# Mutating a minibinder against lysine N-acyltransferase MbtK

The target is the lysine N-acyltransferase MbtK from Nocardioidaceae.

Target sequence: MGRPPRRRGGARRPPPPRPAGRLGCRRRPAARAPRRPPPGEPVNVSLRPVDPAADAPTITRWVVADRASFWGMGDLGVEDVAQIYGYIDEQDHLASYVFEVDAAPVGLLQTYDPEVDEIGAFYDRRPGDVGVHLLLSDDPARIGRTAEVLAAGFRFLTALPGMQRLVLEPDARNEASLALLDRLGAERGPLVDLRTSISEKPAQFYFFDRQRALDVASSGEQC

Starting binder sequence: MEEKKERKLVAEREVTLSGYRFLARLFRDGDELAVSLYSMNGELFLEAILNSNGKISKFFRPDDSEFSRSLSPEERRKIYIEFLAHLFR

Every structure and every binding outcome described here is a computational prediction, not a measurement.

## 1. L33F + E82A

The first baseline is the starting binder. Its Leu33, on strand 3, rests against target Glu200, while its Glu82, on helix 2, lies against target Tyr87 and hydrogen-bonds to it.

With L33F + E82A in place, the binder is predicted to bind far worse. Both new side chains keep their partners, but alanine cannot make the hydrogen bond. That loss may matter, or phenylalanine may be too bulky at position 33; this mutant cannot separate the two explanations. The baseline stays.

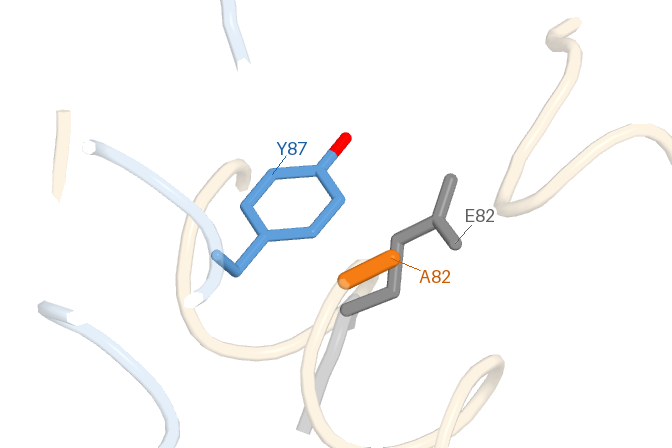
E82A beside target Tyr87, with the old side chain in gray, the new one in orange and the target in blue. Here and below, any dashes link polar atoms that lie close in one sampled model; the text goes by what most predictions agree on, which may be fewer bonds.

## 2. T16V

Binder Thr16 lies on strand 1 and has no steady contact with the target.

Here is what T16V does in the model: it leaves affinity about the same. Valine makes no steady contact either. Exchanging a hydroxyl for a methyl preserves the branched shape that suits a strand, so probably little changes. The mutation is not kept.

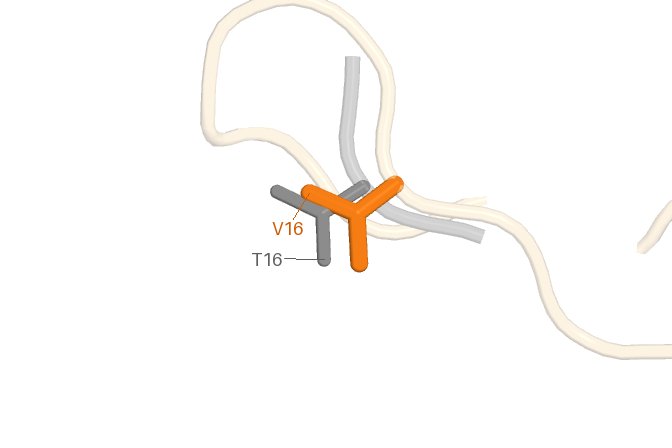
T16V, with no target residue close enough to be drawn.

## 3. R89T

Arg89, the binder's last residue, only grazes target Asp117, Ile119 and His133.

R89T is flagged for a large predicted loss of affinity, and it is dropped. The model cannot place this mutant on the target reliably, so there are no new contacts to read. The old contacts look too faint to explain the result, although a long, positive side chain reaching toward target Asp117 may help orient the binder.

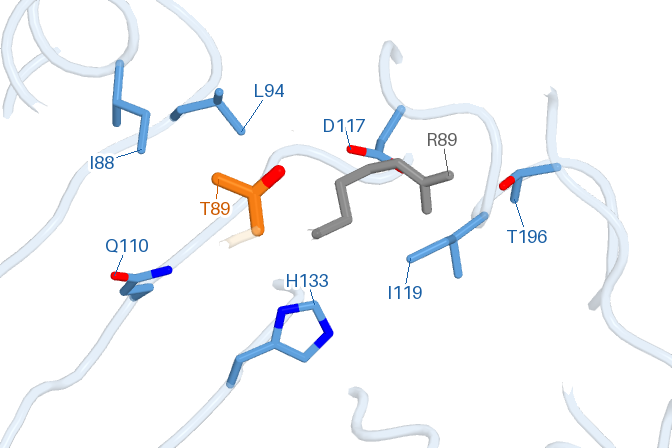
R89T, with nearby target residues including Asp117, Ile119 and His133.

## 4. F88H

Binder Phe88, in the tail after helix 2, nestles against target Gly72, Met73, Leu76 and Ile84.

The F88H substitution is roughly neutral for predicted affinity. Histidine keeps target Gly72 and Met73 but loses Leu76 and Ile84, while binder Arg13 gains contact with target Thr196. A smaller, more polar ring appears sufficient here. The baseline retains phenylalanine.

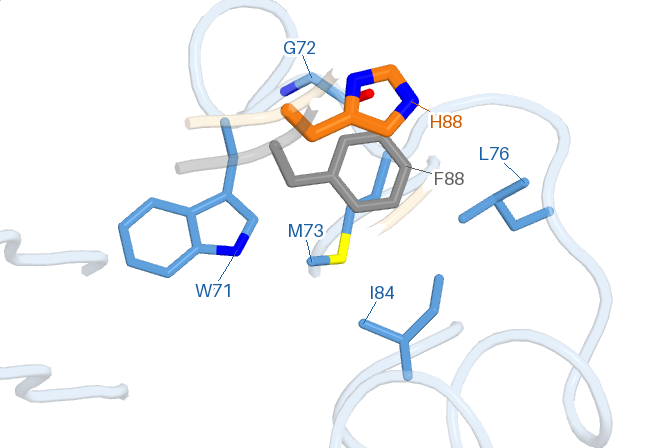
F88H with target Trp71, Gly72, Met73, Leu76 and Ile84.

## 5. I56H + H86E

Binder Ile56, on strand 5, brushes target Gly72 and Asp75. Binder His86, on helix 2, leans on target Ile198.

This mutant's computed affinity is roughly maintained. The new His56 hydrogen-bonds to the backbone of target Gly72 and contacts Met73 and Asp75. The new Glu86 keeps target Ile198, reaches Pro4 and hydrogen-bonds to Tyr87, while binder Phe88 loses target Ile84. Polar groups must give up water to form such bonds, which may explain the lack of a net gain. Neither mutation is kept.

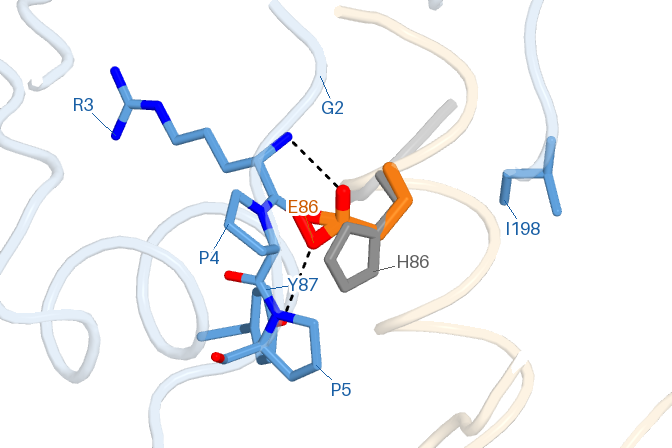
H86E, with target residues including Pro4, Tyr87 and Ile198.

## 6. S57A

Binder Ser57, on strand 5, makes only glancing contact with target Asp75.

With S57A in place, the binder is predicted to bind better, and this mutant becomes the baseline. Alanine has no steady target contact, but the backbone of neighboring Ile56 now hydrogen-bonds to target Asp75. Binder Phe88 lets go of target Leu76 and Ile84. The benefit is probably indirect: removing the hydroxyl may let the strand settle more favorably beside Asp75.

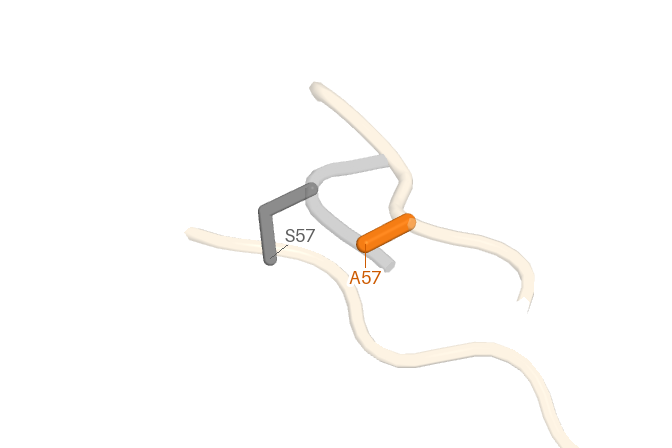
S57A, with the old binder laid onto the new pose and no target residue near enough to show.

## 7. K55T

In the new baseline, binder Lys55 on strand 5 lightly touches target Asp75.

What does K55T do to this binder? It leaves predicted affinity about unchanged. Threonine skims target Ser69, Gly72 and Asp75. The lysine has no salt bridge in this pose, so there is probably little to lose with its charge. Lysine stays.

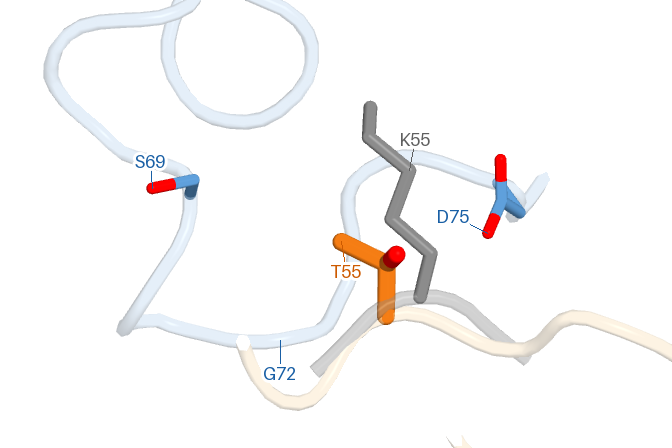
K55T with target Ser69, Gly72 and Asp75.

## 8. V10Y + N53S

Binder Val10, on strand 1, grazes target Arg195. Binder Asn53, in a loop, is in marginal contact with target Ser69 and Phe70.

This pair is flagged as making little difference to predicted affinity. Tyrosine lies against target Arg195 and Glu200 and hydrogen-bonds to the latter, and serine settles against target Phe70. However, binder Leu26 loses target Ser199, and binder Leu33 loses target Glu200. The gains and losses may cancel. The baseline is unchanged.

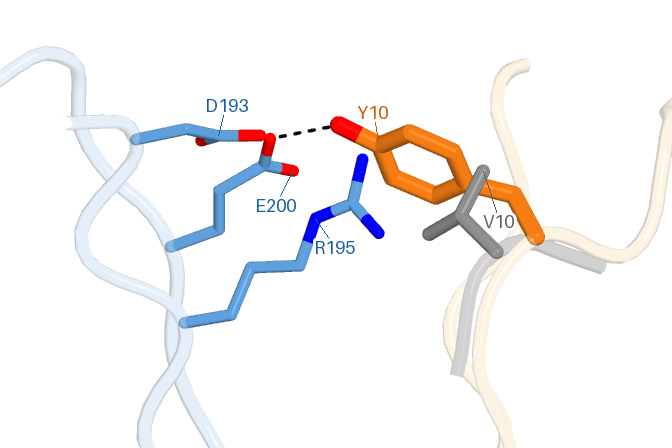
V10Y with target Asp193, Arg195 and Glu200.

## 9. L33Q

Binder Leu33 still sits against target Glu200, and this time it is mutated alone.

The L33Q substitution reduces predicted affinity and is not kept. Glutamine scarcely reaches Glu200. Binder Lys55 gains a salt bridge with target Asp66 and binder Ile81 gains contact with target Asp80, but binder Ile56 loses its backbone hydrogen bond to target Asp75.

A glutamate has a nonpolar stem as well as a charged tip, and leucine may cover that stem better than glutamine does. Mutant 8 loses this contact without a net penalty, though, so the distant rearrangements may also count.

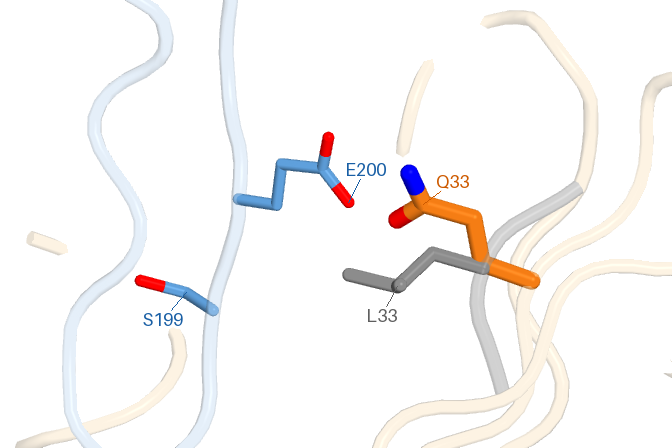
L33Q with target Ser199 and Glu200.

## 10. R13N + N53D

Binder Arg13, on strand 1, hydrogen-bonds to the backbone of target Arg195 and Thr196 and rests on Ser197. Binder Asn53 just brushes target Ser69 and Phe70.

This mutant's predicted affinity increases, and both mutations join S57A in the baseline. The new Asn13 stays against target Ser197 and hydrogen-bonds to its backbone. Asp53 is as loosely engaged as its predecessor, and binder Ile81 gains contact with target Asp80.

A short amide may make a backbone hydrogen bond with less loss of flexibility than arginine. The pair also makes the binder more negative, which could ease repulsion from target arginines such as Arg195. Neither mutation is tested alone, so neither can claim the gain.

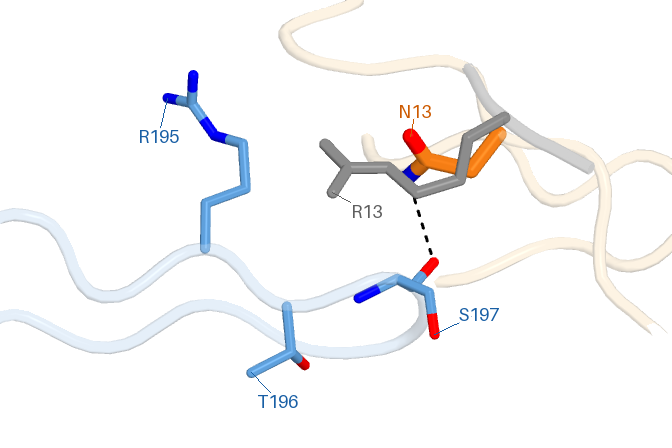
R13N with target Arg195, Thr196 and Ser197.

## 11. I56L + I81R

Binder Ile56 now lies against target Asp75. Binder Ile81, on helix 2, fits against Asp80, Gln83 and Ile84 of a target helix.

With I56L + I81R in place, the binder is expected to bind worse. The pose shifts, and Leu56 forms backbone hydrogen bonds with target Val63 and Ala65. Arg81 hydrogen-bonds to target Gln83 and keeps Ile84, but loses Asp80 despite their opposite charges. Other contacts appear, yet binder Ala11, Leu17 and Leu33 part from target Arg195, Ile198 and Glu200, respectively. Either mutation could be pulling the binder's sheet off this loop. Both are discarded.

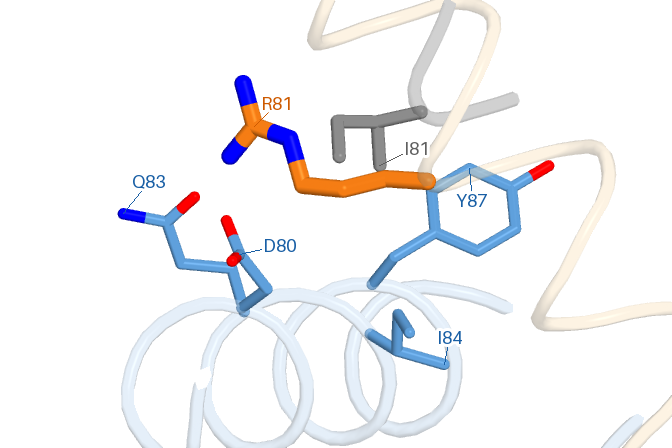
I81R with target Asp80, Gln83, Ile84 and Tyr87.

## 12. A24I + R89E

Binder Ala24, on strand 2, only just reaches target Ser197. In this baseline, binder Arg89 forms a salt bridge with target Asp117 and lies against Ile119.

Here is what the pair does: it sharply lowers predicted affinity, leaving no trustworthy pose. Glutamate would bring a negative charge toward target Asp117, and isoleucine might crowd the target loop. Position 24 may contribute, but R89T shows that losing the arginine alone can produce such a result. The baseline stays.

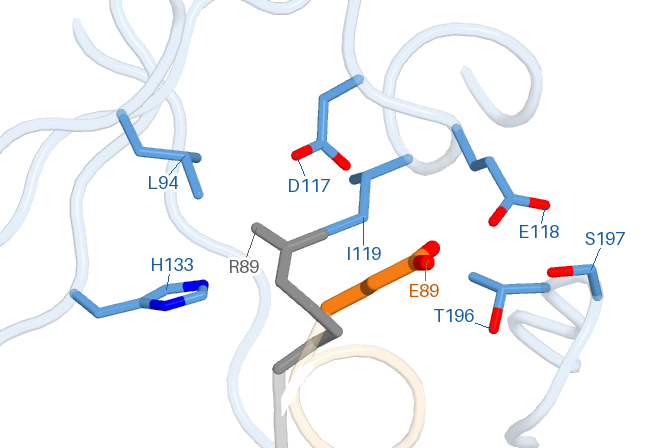
R89E, laid onto the earlier design's pose, with target residues including Asp117, Glu118, Ile119 and His133.

## 13. L33Q + K55T

Binder Leu33 contacts target Glu200. Binder Lys55 now forms a salt bridge with target Asp66 and leans on Ser69.

The combination is flagged for a predicted loss of affinity and is not adopted. Gln33 again hardly meets target Glu200, while Thr55 trades the salt bridge for contact with target Arg67 and a hydrogen bond to Ser69. The binder shifts: its Leu17 and Leu87 leave target Ile198, and its Leu84 leaves target Leu76.

The single mutants point toward L33Q as the cause. They come from the previous baseline, however, where Lys55 has no salt bridge to lose.

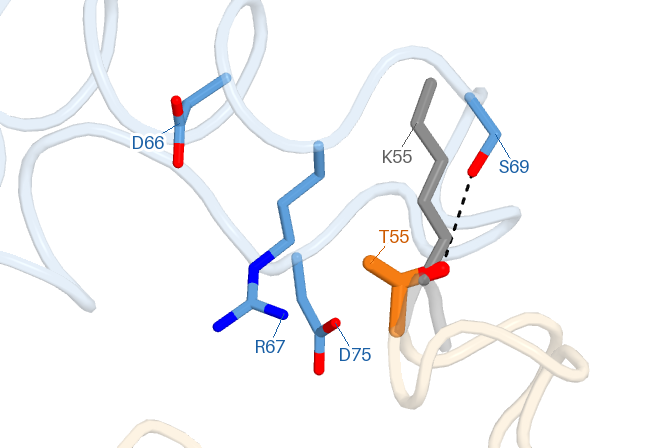
K55T with target Asp66, Arg67, Ser69 and Asp75.

## 14. A85I

Binder Ala85, on helix 2, sits against the ring of target Tyr87.

The A85I substitution reduces modelled affinity, so alanine stays. Isoleucine touches target Ile84 as well as Tyr87, and binder Arg77 gains packing against target Gln83. These added contacts do not explain the loss. A branched side chain may fit awkwardly here, and isoleucine favors a helix less than alanine does.

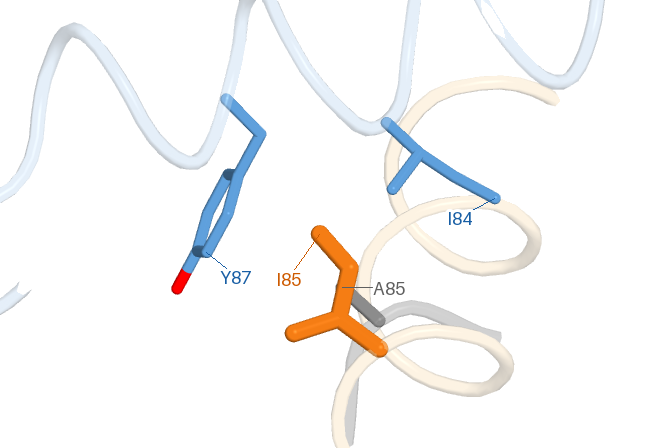
A85I with target Ile84 and Tyr87.

## 15. D31E + L87M

Binder Asp31, in a loop, grazes target Arg173. Binder Leu87, on helix 2, presses against target Ile198, and its backbone hydrogen-bonds to target Ser199.

This mutant's predicted affinity decreases, and it is set aside. Glu31 remains marginal, while Met87 loses the hydrogen bond and only brushes Ile198. In the shifted pose, binder Leu17 also leaves target Ile198 and binder Leu84 leaves target Leu76. Binder Phe88 exchanges target Gly72 for Val63, Leu76 and Ile84. Looser packing around Ile198 is a likely cause, though L87M is not tested alone.

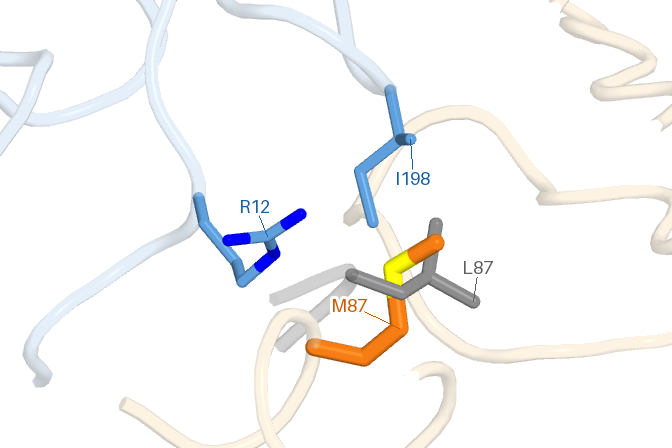
L87M, with the old binder laid onto the new pose and target Arg12 and Ile198 shown.

## What this target wants

The best design is mutant 10, carrying R13N + N53D + S57A. It is predicted to bind far better than the starting binder, and its interface is modelled with confidence.

Final binder sequence: MEEKKERKLVAENEVTLSGYRFLARLFRDGDELAVSLYSMNGELFLEAILNSDGKIAKFFRPDDSEFSRSLSPEERRKIYIEFLAHLFR

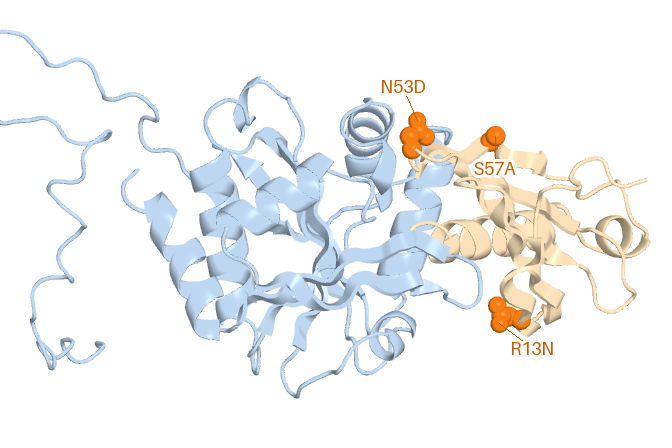
The final complex, with the target in pale blue, the binder in pale orange and the side chains that differ from the start as orange spheres.

The predictions favor a largely hydrophobic pocket around target Ile198, formed by binder Leu17, Leu26, Val35, Phe83, His86 and Leu87, although most of these are never mutated. Along the same target loop, binder Asn13 offers an amide to the backbone of Ser197, and binder Leu33 and Arg28 meet Glu200 with a nonpolar side chain and a positive charge.

Against the target helix, the favored design uses hydrophobic Ile81 and Leu84, a small Ala85, and Glu82 beside target Tyr87. On strand 5, it prefers alanine to serine at position 57. Binder Arg77, Lys55 and Arg89 pair with target Asp80, Asp66 and Asp117, respectively, and of these Arg89 has the clearest support.

The predictions argue against threonine or a negative charge at binder position 89, glutamine at 33, isoleucine at 85, and changes that draw the binder off target Ile198. Valine at 16 and histidine at 88 appear tolerated. Extra contacts alone do not promise higher predicted affinity, so judge each one alongside what the rest of the interface gives up.